User: A lone tryptophan lies among the leucines of a largely helical site on a carrier domain-containing protein from Kitasatospora phosalacinea. How do edits to a nanobody against it fare?

Target sequence: MPTTTPHEARTRLLAWVEANANAPADSTSPLVGTHAVLDSLALISLTLLIEELRGRAIDPEDYADLDRFSSVDNILRHYFTTDEQSDGAPGARA

Starting nanobody: QVQLQESGGGLVQAGGSLKLSCTASGLNSDIKLLGWFRQIARKKREFVASILLRSGGINYLDSVKGRFIISRDDAKNTLYLQMNSLKPEDTAVYYCAAIAARFSGGTFITYAYWGQGTQVTVSS

Computed backbone of the complex, before any changes:
């Protein structure tokens, strides 16, 4: 249902992280771990944004691999990759 | 107005159990997540458990997995945390949280609503 493009997702994710980080941040900034620029509340709030942009939930098993949430670049790579297999969805944007 | 009220805290021996409750009022369609956080003395508040309201997805802090069970009763607007096999390091003030989120004019806005907290003390 949602038609968020990878470019649009990048723009919104970066804007949110920059506004909610405790230090200046970019697409490579660590979001988890000892040097994380987000506290745990902000990180959870970020997962809500990811779900809104995707239009669907994050699979619970994904939380076992925190590396996929380690930066905006990793989130984009795992969740917002362009996919040519949009079966019969006319007008879908990449 | 969103309001959250925790109860059920207290003193318990290591290995024991407690069940926390959080009654919620004034919830609206912007509330996307209900959860529990805790604050161990002189440390930052940390995530414990959550339920995503859209999907029902449940997450736990690794150190409580298999010991704590989050649940909710929609009819009573109540969130629960069953805490089993309690350890002294679980001693903290436990907070109920409701996280609202929505897009407003292209900006993603989030809010966290907190209860007053309830003390859990686990004696060795």
């Amino acid at each position: 249902m949602p038609t968020t493009t990878p470019h649009e997702a990048r723009t919104r994710l970066l804007a949110w992280v920059e506004a909610n980080a405790n230090a200046p941040a970019d697409s490579t900034s660590p979001l988890v771990g000892t040097h994380a620029v987000l506290d745990s509340l902000a990180l959870i709030s970020l997962t809500l944004l990811i779900e809104e942009l995707r239009g669907r939930a994050i699979d619970p098993e994904d939380y076992a691999d925190l590396d996929r949430f380690s930066s905006v670049d990793n989130i984009l790579r795992h969740y917002f990759t362009t996919d040519e297999q949009s079966d019969g969805a006319p007008g879908a944007r990449a | 107005q969103v309001q959250l009220q925790e109860s059920g805290g207290g003193l318990v021996q290591a290995g024991g159990s407690l069940k926390l409750s959080c009654t919620a009022s004034g919830l609206n369609s912007d509330i996307k997540l209900l959860g529990w956080f805790r604050q161990i003395a002189r440390k930052k508040r940390e995530f414990v458990a959550s339920i995503l309201l859209r999907s029902g997805g449940i997450n736990y802090l690794d150190s409580v997995k298999g010991r704590f069970i989050i649940s909710r009763d929609d009819a009573k607007n109540t969130l629960y945390l069953q805490m089993n096999s309690l350890k002294p390091e679980d001693t903290a003030v436990y907070y109920c949280a409701a996280i609202a989120a929505r897009f407003s004019g292209g900006t993603f806005i989030t809010y966290a609503y907190w209860g007053q907290g309830t003390q859990v003390t686990v004696s060795s």

Advisor: All structures and outcomes here come from computation, not measurement. Numbering is sequential along each chain, without an antibody scheme. Each round edits the nanobody and is compared with the parent sequence, the best design so far.

User: What does F108L do in CDR3?

Advisor: F108 lies against target W16, L48, L49 and E52. The edit is predicted to be damaging and is dropped. No reliable pose emerges, so the cause is uncertain, though leucine may fill the ring's space poorly.

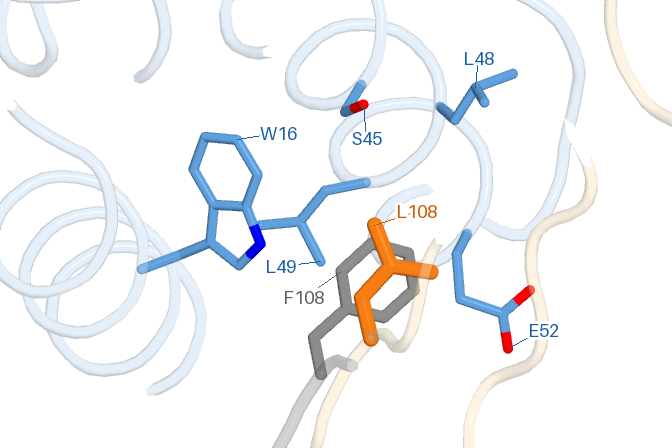
F108L beside target W16, L48, L49 and E52, with the old side chain gray, the new one orange and target residues blue. Throughout, dashed lines are the polar contacts of just the one model drawn; the text follows the consensus of the predictions, so the two can differ.

User: What about L33F, R54S and F103L together?

Advisor: L33 in CDR1 touches target L48, R54 in CDR2 salt-bridges target E52, and F103 in CDR3 meets target R12, L49 and L53. Predicted affinity hardly moves, so the parent sequence stays. On the target, F33 now meets I44, S54 hydrogen-bonds to E51 and L103 touches E52, perhaps offsetting the losses.

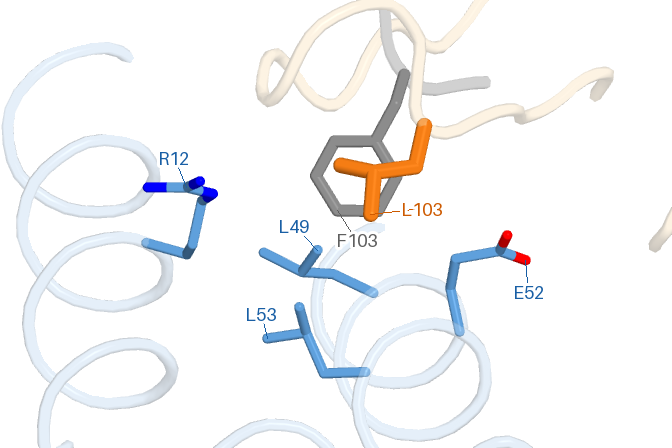
F103L near target R12, L49, E52 and L53.

User: And L52H in CDR2?

Advisor: Binder L52 only grazes target L48, E51 and Y63. The edit is predicted to stabilize the complex greatly and is carried forward. Histidine rests against target T47 and Y63 and hydrogen-bonds to both, so a polar ring probably suits these hydroxyl-bearing neighbors. Binder L33 also reaches target I44.

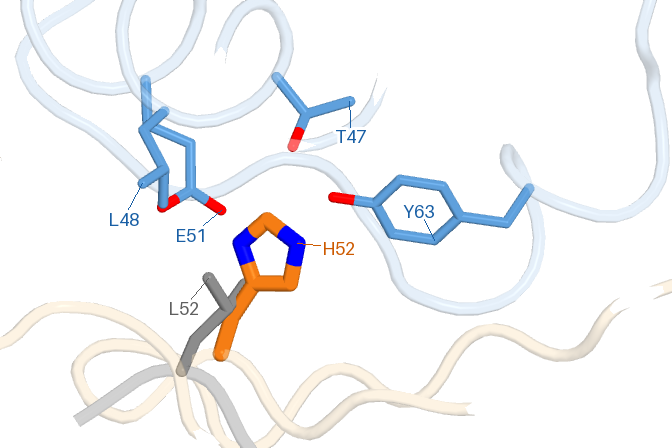
L52H among target T47, L48, E51 and Y63.

User: How does F108D fare?

Advisor: The ring still covers target W16, L48, L49 and E52. Predicted affinity increases, and this becomes the parent sequence. Aspartate touches target L49 and salt-bridges target R12, a charge pairing unavailable to phenylalanine or leucine that likely outweighs the lost packing. Binder T110 gains contact with target W16.

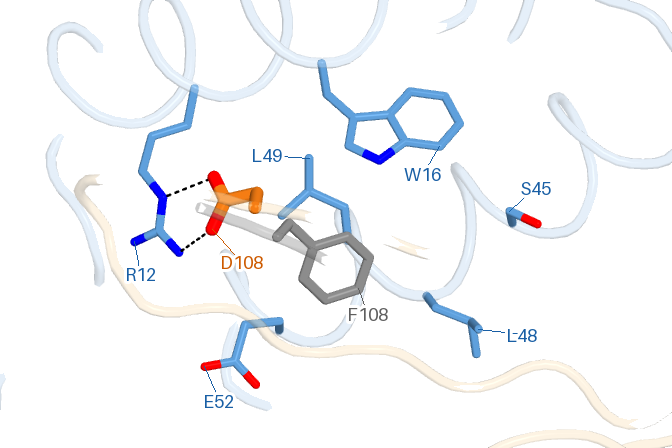
F108D with target R12, W16, L48 and L49.

User: What happens with L33I?

Advisor: L33 spans target I44 and L48. The edit is predicted to be tolerated, without gain, and is not kept. Isoleucine retains only L48, which binder I99 stops touching, suggesting some slack in this packing.

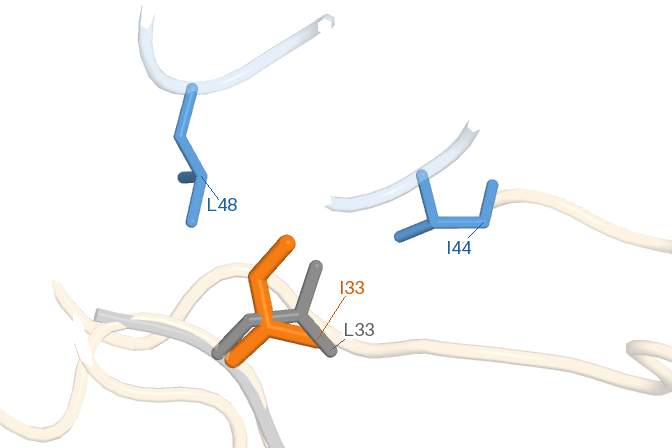
L33I next to target I44 and L48.

User: And T107I in CDR3?

Advisor: T107 has no lasting hold on the target. The edit is computed to be neutral and is left out. Isoleucine finds no partner either, which probably explains it.

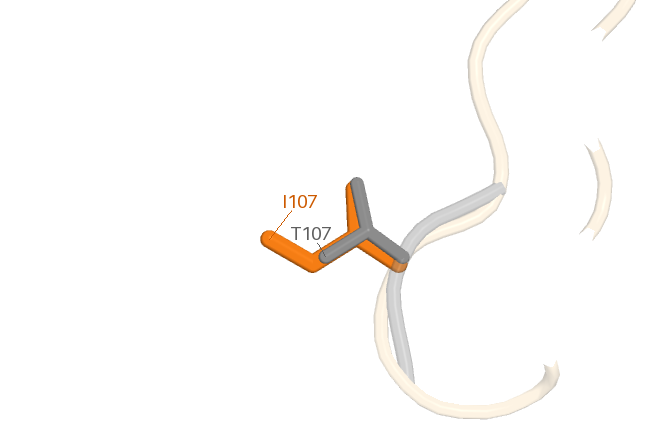
T107I, with no target residue close enough to draw.

User: What of S104D with D108G?

Advisor: S104 brushes target R12, while D108 salt-bridges it and touches target L49. This design is predicted to bind far worse and is dropped. Neither new residue engages the target. Losing the bridge is a plausible cause, and D104 does not replace it, but the edits cannot be separated.

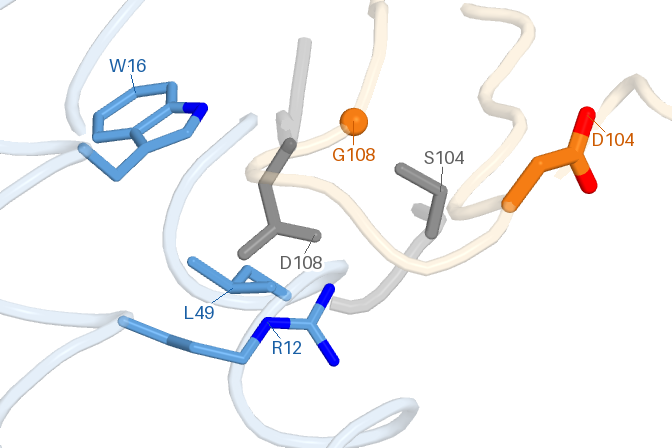
S104D and D108G near target R12, W16 and L49.

User: Does R102S in CDR3 matter?

Advisor: R102 makes no consistent target contact. Predicted affinity is essentially unchanged, and the parent sequence stands. Serine makes none either, so this side chain seems to contribute little.

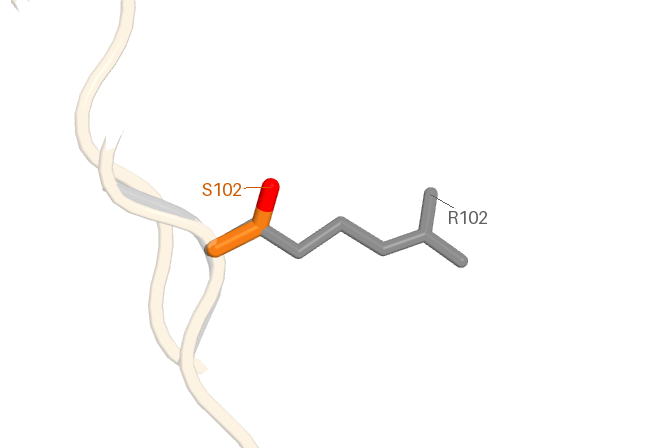
R102S, with no target residue within drawing range.

User: How about N59L in CDR2?

Advisor: N59 leans on target Y63. The edit is predicted to be tolerated but is not adopted. Leucine keeps that contact, apparently adding little. Binder H52, which in this parent sequence hydrogen-bonds to target E51, loses that bond.

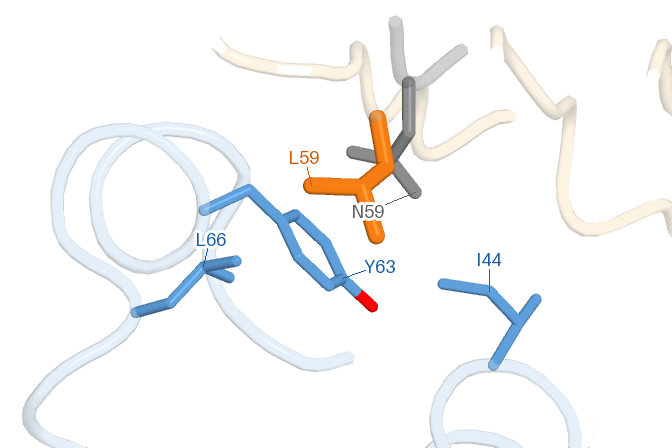
N59L beside target I44, Y63 and L66.

User: What does T110N do in CDR3?

Advisor: T110 sits against target W16 and S45. The edit is predicted to destabilize the complex severely and is dropped. Asparagine keeps both contacts and adds a hydrogen bond to S45, while binder I99 loses target L48. These contacts do not explain so large a drop; threonine's compact, branched shape may matter.

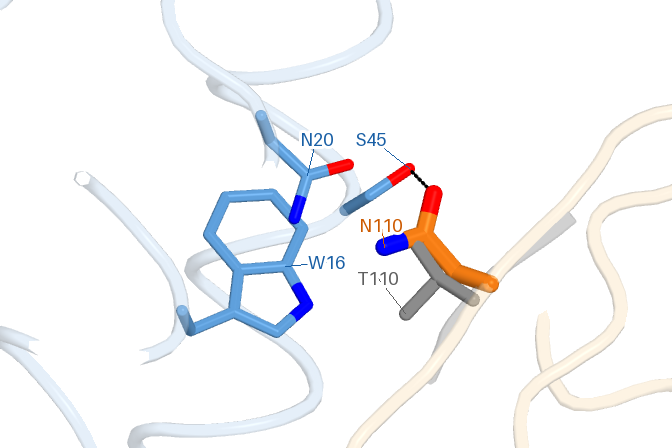
T110N with target W16, N20 and S45.

User: And H52Y with T110L?

Advisor: H52 hydrogen-bonds to target E51, and T110 touches target W16 and S45. The pair is computed to be highly unfavorable and is discarded. Y52 hydrogen-bonds to target T47 and meets L48, E51 and Y63, while L110 adds target L48 and L49. Despite the broader contact, either larger side chain may crowd the interface.

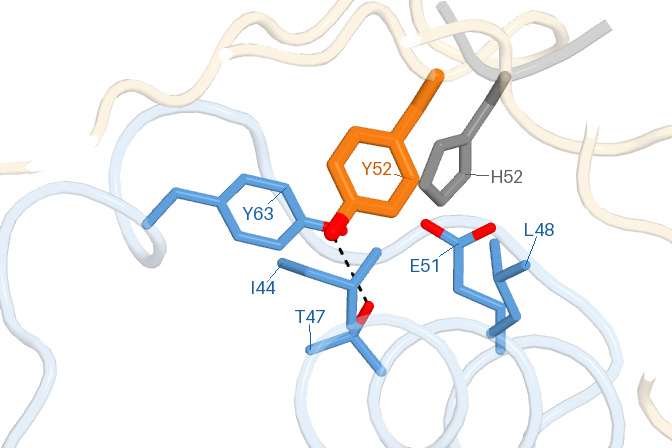
H52Y among target T47, L48, E51 and Y63.

User: What if F103L and T107I are combined?

Advisor: F103 now touches target L48, L49 and E52, while T107 has no regular partner. The combination is predicted to be advantageous and becomes the parent sequence. L103 meets target E52 and L53, I107 covers target A15, W16 and A19, and binder K32 gains a salt bridge to target E52. Since T107I alone is neutral, the smaller residue at 103 may let the loop settle and bring isoleucine onto that nonpolar patch.

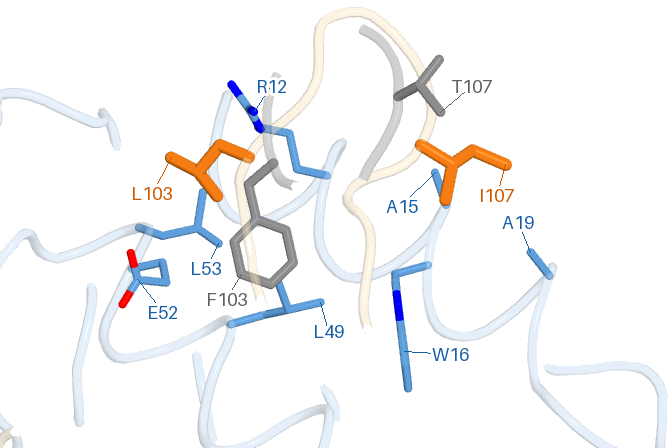
F103L and T107I with target A15, W16, A19, E52 and L53.

User: How do D30G, N59I and A112P fare together?

Advisor: D30 in CDR1 stays clear of the target, N59 touches target Y63, and A112 in CDR3 touches target L41. This design is predicted to bind better, and all three edits are carried forward. G30 remains free, P112 keeps L41, and I59 spans target I44, Y63 and L66. That wider hydrophobic contact, which leucine does not make, may help, as may proline's rigidity, but no edit is isolated.

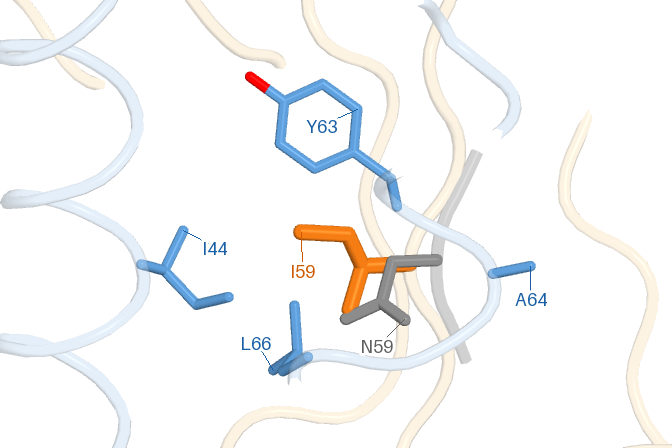
N59I beside target I44, Y63 and L66.

User: What about R54F with D108Y?

Advisor: On the target, R54 salt-bridges E52, hydrogen-bonds to the G55 backbone and touches R56 and A57. D108 bridges target R12, has a backbone hydrogen bond with W16 and touches L49. Predicted affinity decreases sharply, so the parent sequence stays. F54 keeps only R56, while Y108 lies against target W16, L48, L49 and E52 and bonds to the L48 backbone. Both bridges vanish, as does binder K32's, and aromatic packing apparently cannot compensate.

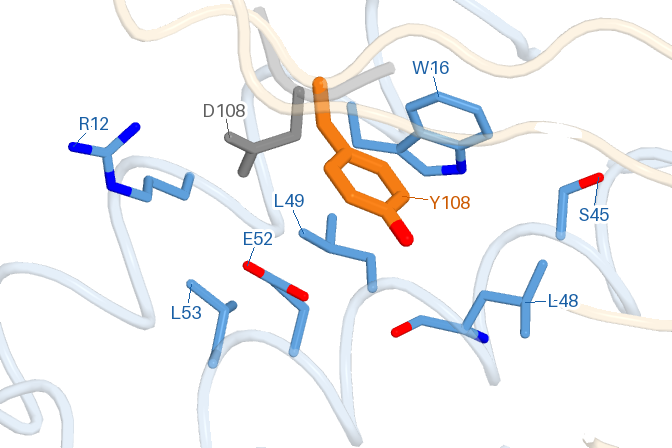
D108Y with target R12, W16, L48, L49 and E52.

User: And L33S with D108E?

Advisor: L33 contacts target I44 and L48, and D108 engages target R12, W16 and L49. The pair is predicted to be damaging and is not kept. S33 retains only L48. E108 preserves the R12 bridge and L49 contact, but binder I107 loses target W16 and A19. The longer acid may displace the loop, or serine may cover too little.

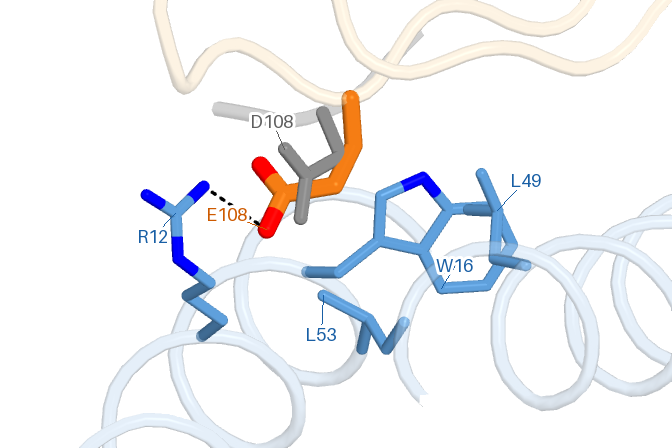
D108E near target R12, W16 and L49.

User: What does I99L do in CDR3?

Advisor: I99 rests on target L48. The edit is computed to be neutral and is left out. Leucine keeps L48 and adds target L41, so either aliphatic shape seems to fit.

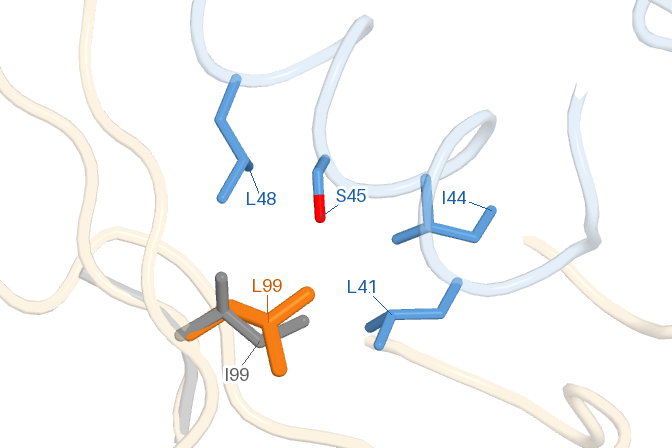
I99L beside target L41 and L48.

User: How about G30N with H52R?

Advisor: G30 has no target partner, while H52 now hydrogen-bonds to target T47 and touches L48 and Y63. Predicted affinity holds about level, and the parent sequence remains. N30 stays free, and R52 hydrogen-bonds to target T47 and Y63 and salt-bridges E51. That may be offset by binder L33 losing target I44, and I59 losing I44 and L66.

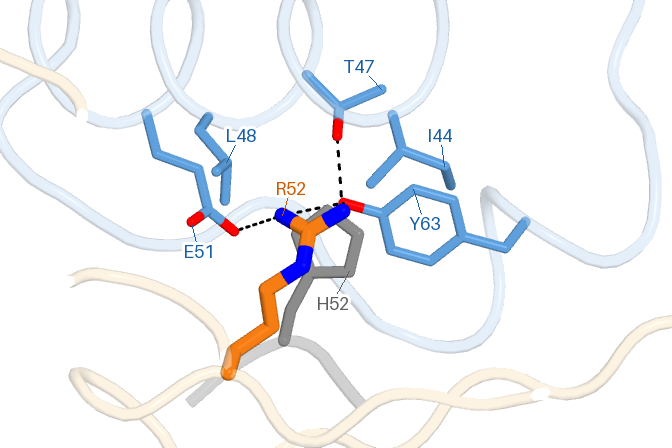
H52R among target T47, L48, E51 and Y63.

User: And S104T with P112M?

Advisor: S104 has a backbone hydrogen bond with target R12, and P112 touches target L41. The edits are predicted to destabilize the complex strongly and are dropped. T104 loses its bond, M112 keeps L41, and binder I107 slips off target A19. Either edit might disturb the shape of CDR3.

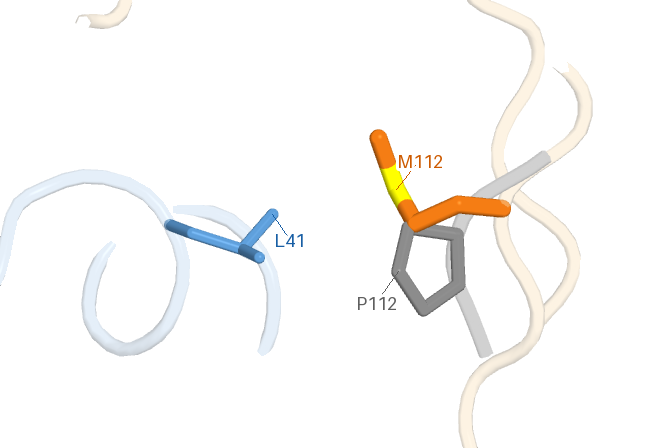
P112M next to target L41.

User: Which design comes out best?

Advisor: The one carrying D30G, L52H, N59I, F103L, T107I, F108D and A112P. It is predicted to bind far better than the start, with a confidently modelled interface.

Final sequence: QVQLQESGGGLVQAGGSLKLSCTASGLNSGIKLLGWFRQIARKKREFVASIHLRSGGIIYLDSVKGRFIISRDDAKNTLYLQMNSLKPEDTAVYYCAAIAARLSGGIDITYPYWGQGTQVTVSS

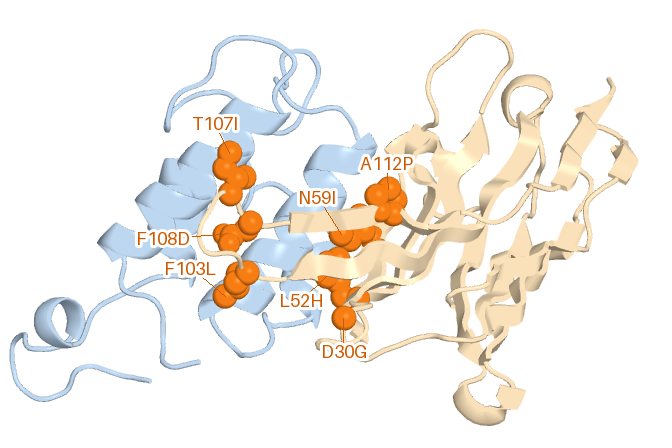
The whole final complex, with the target pale blue, the binder pale orange and side chains that differ from the start as orange spheres.

User: What does this target want from a binder?

Advisor: The predictions favor a hydrophobic center bordered by polar partners. Binder L33, I99, P112 and framework F37, F47 and W114 cover target L41, I44 and L48. At the edges, the clearest preferences are histidine at binder 52, by target T47 and Y63, and aspartate at 108, facing target R12. Binder K32 and R54 supply positive charge to target E52.

Threonine is favored at binder 110, against target W16 and S45. Aliphatic residues at 59, 103 and 107 are also favored, though only as parts of combined edits, while 30 and 102 appear permissive.

The predictions argue against larger side chains at 110 and against replacing D108. More tentatively, they disfavor changing S104 or P112, or putting tyrosine at 52. Extra contacts alone do not assure better predicted binding.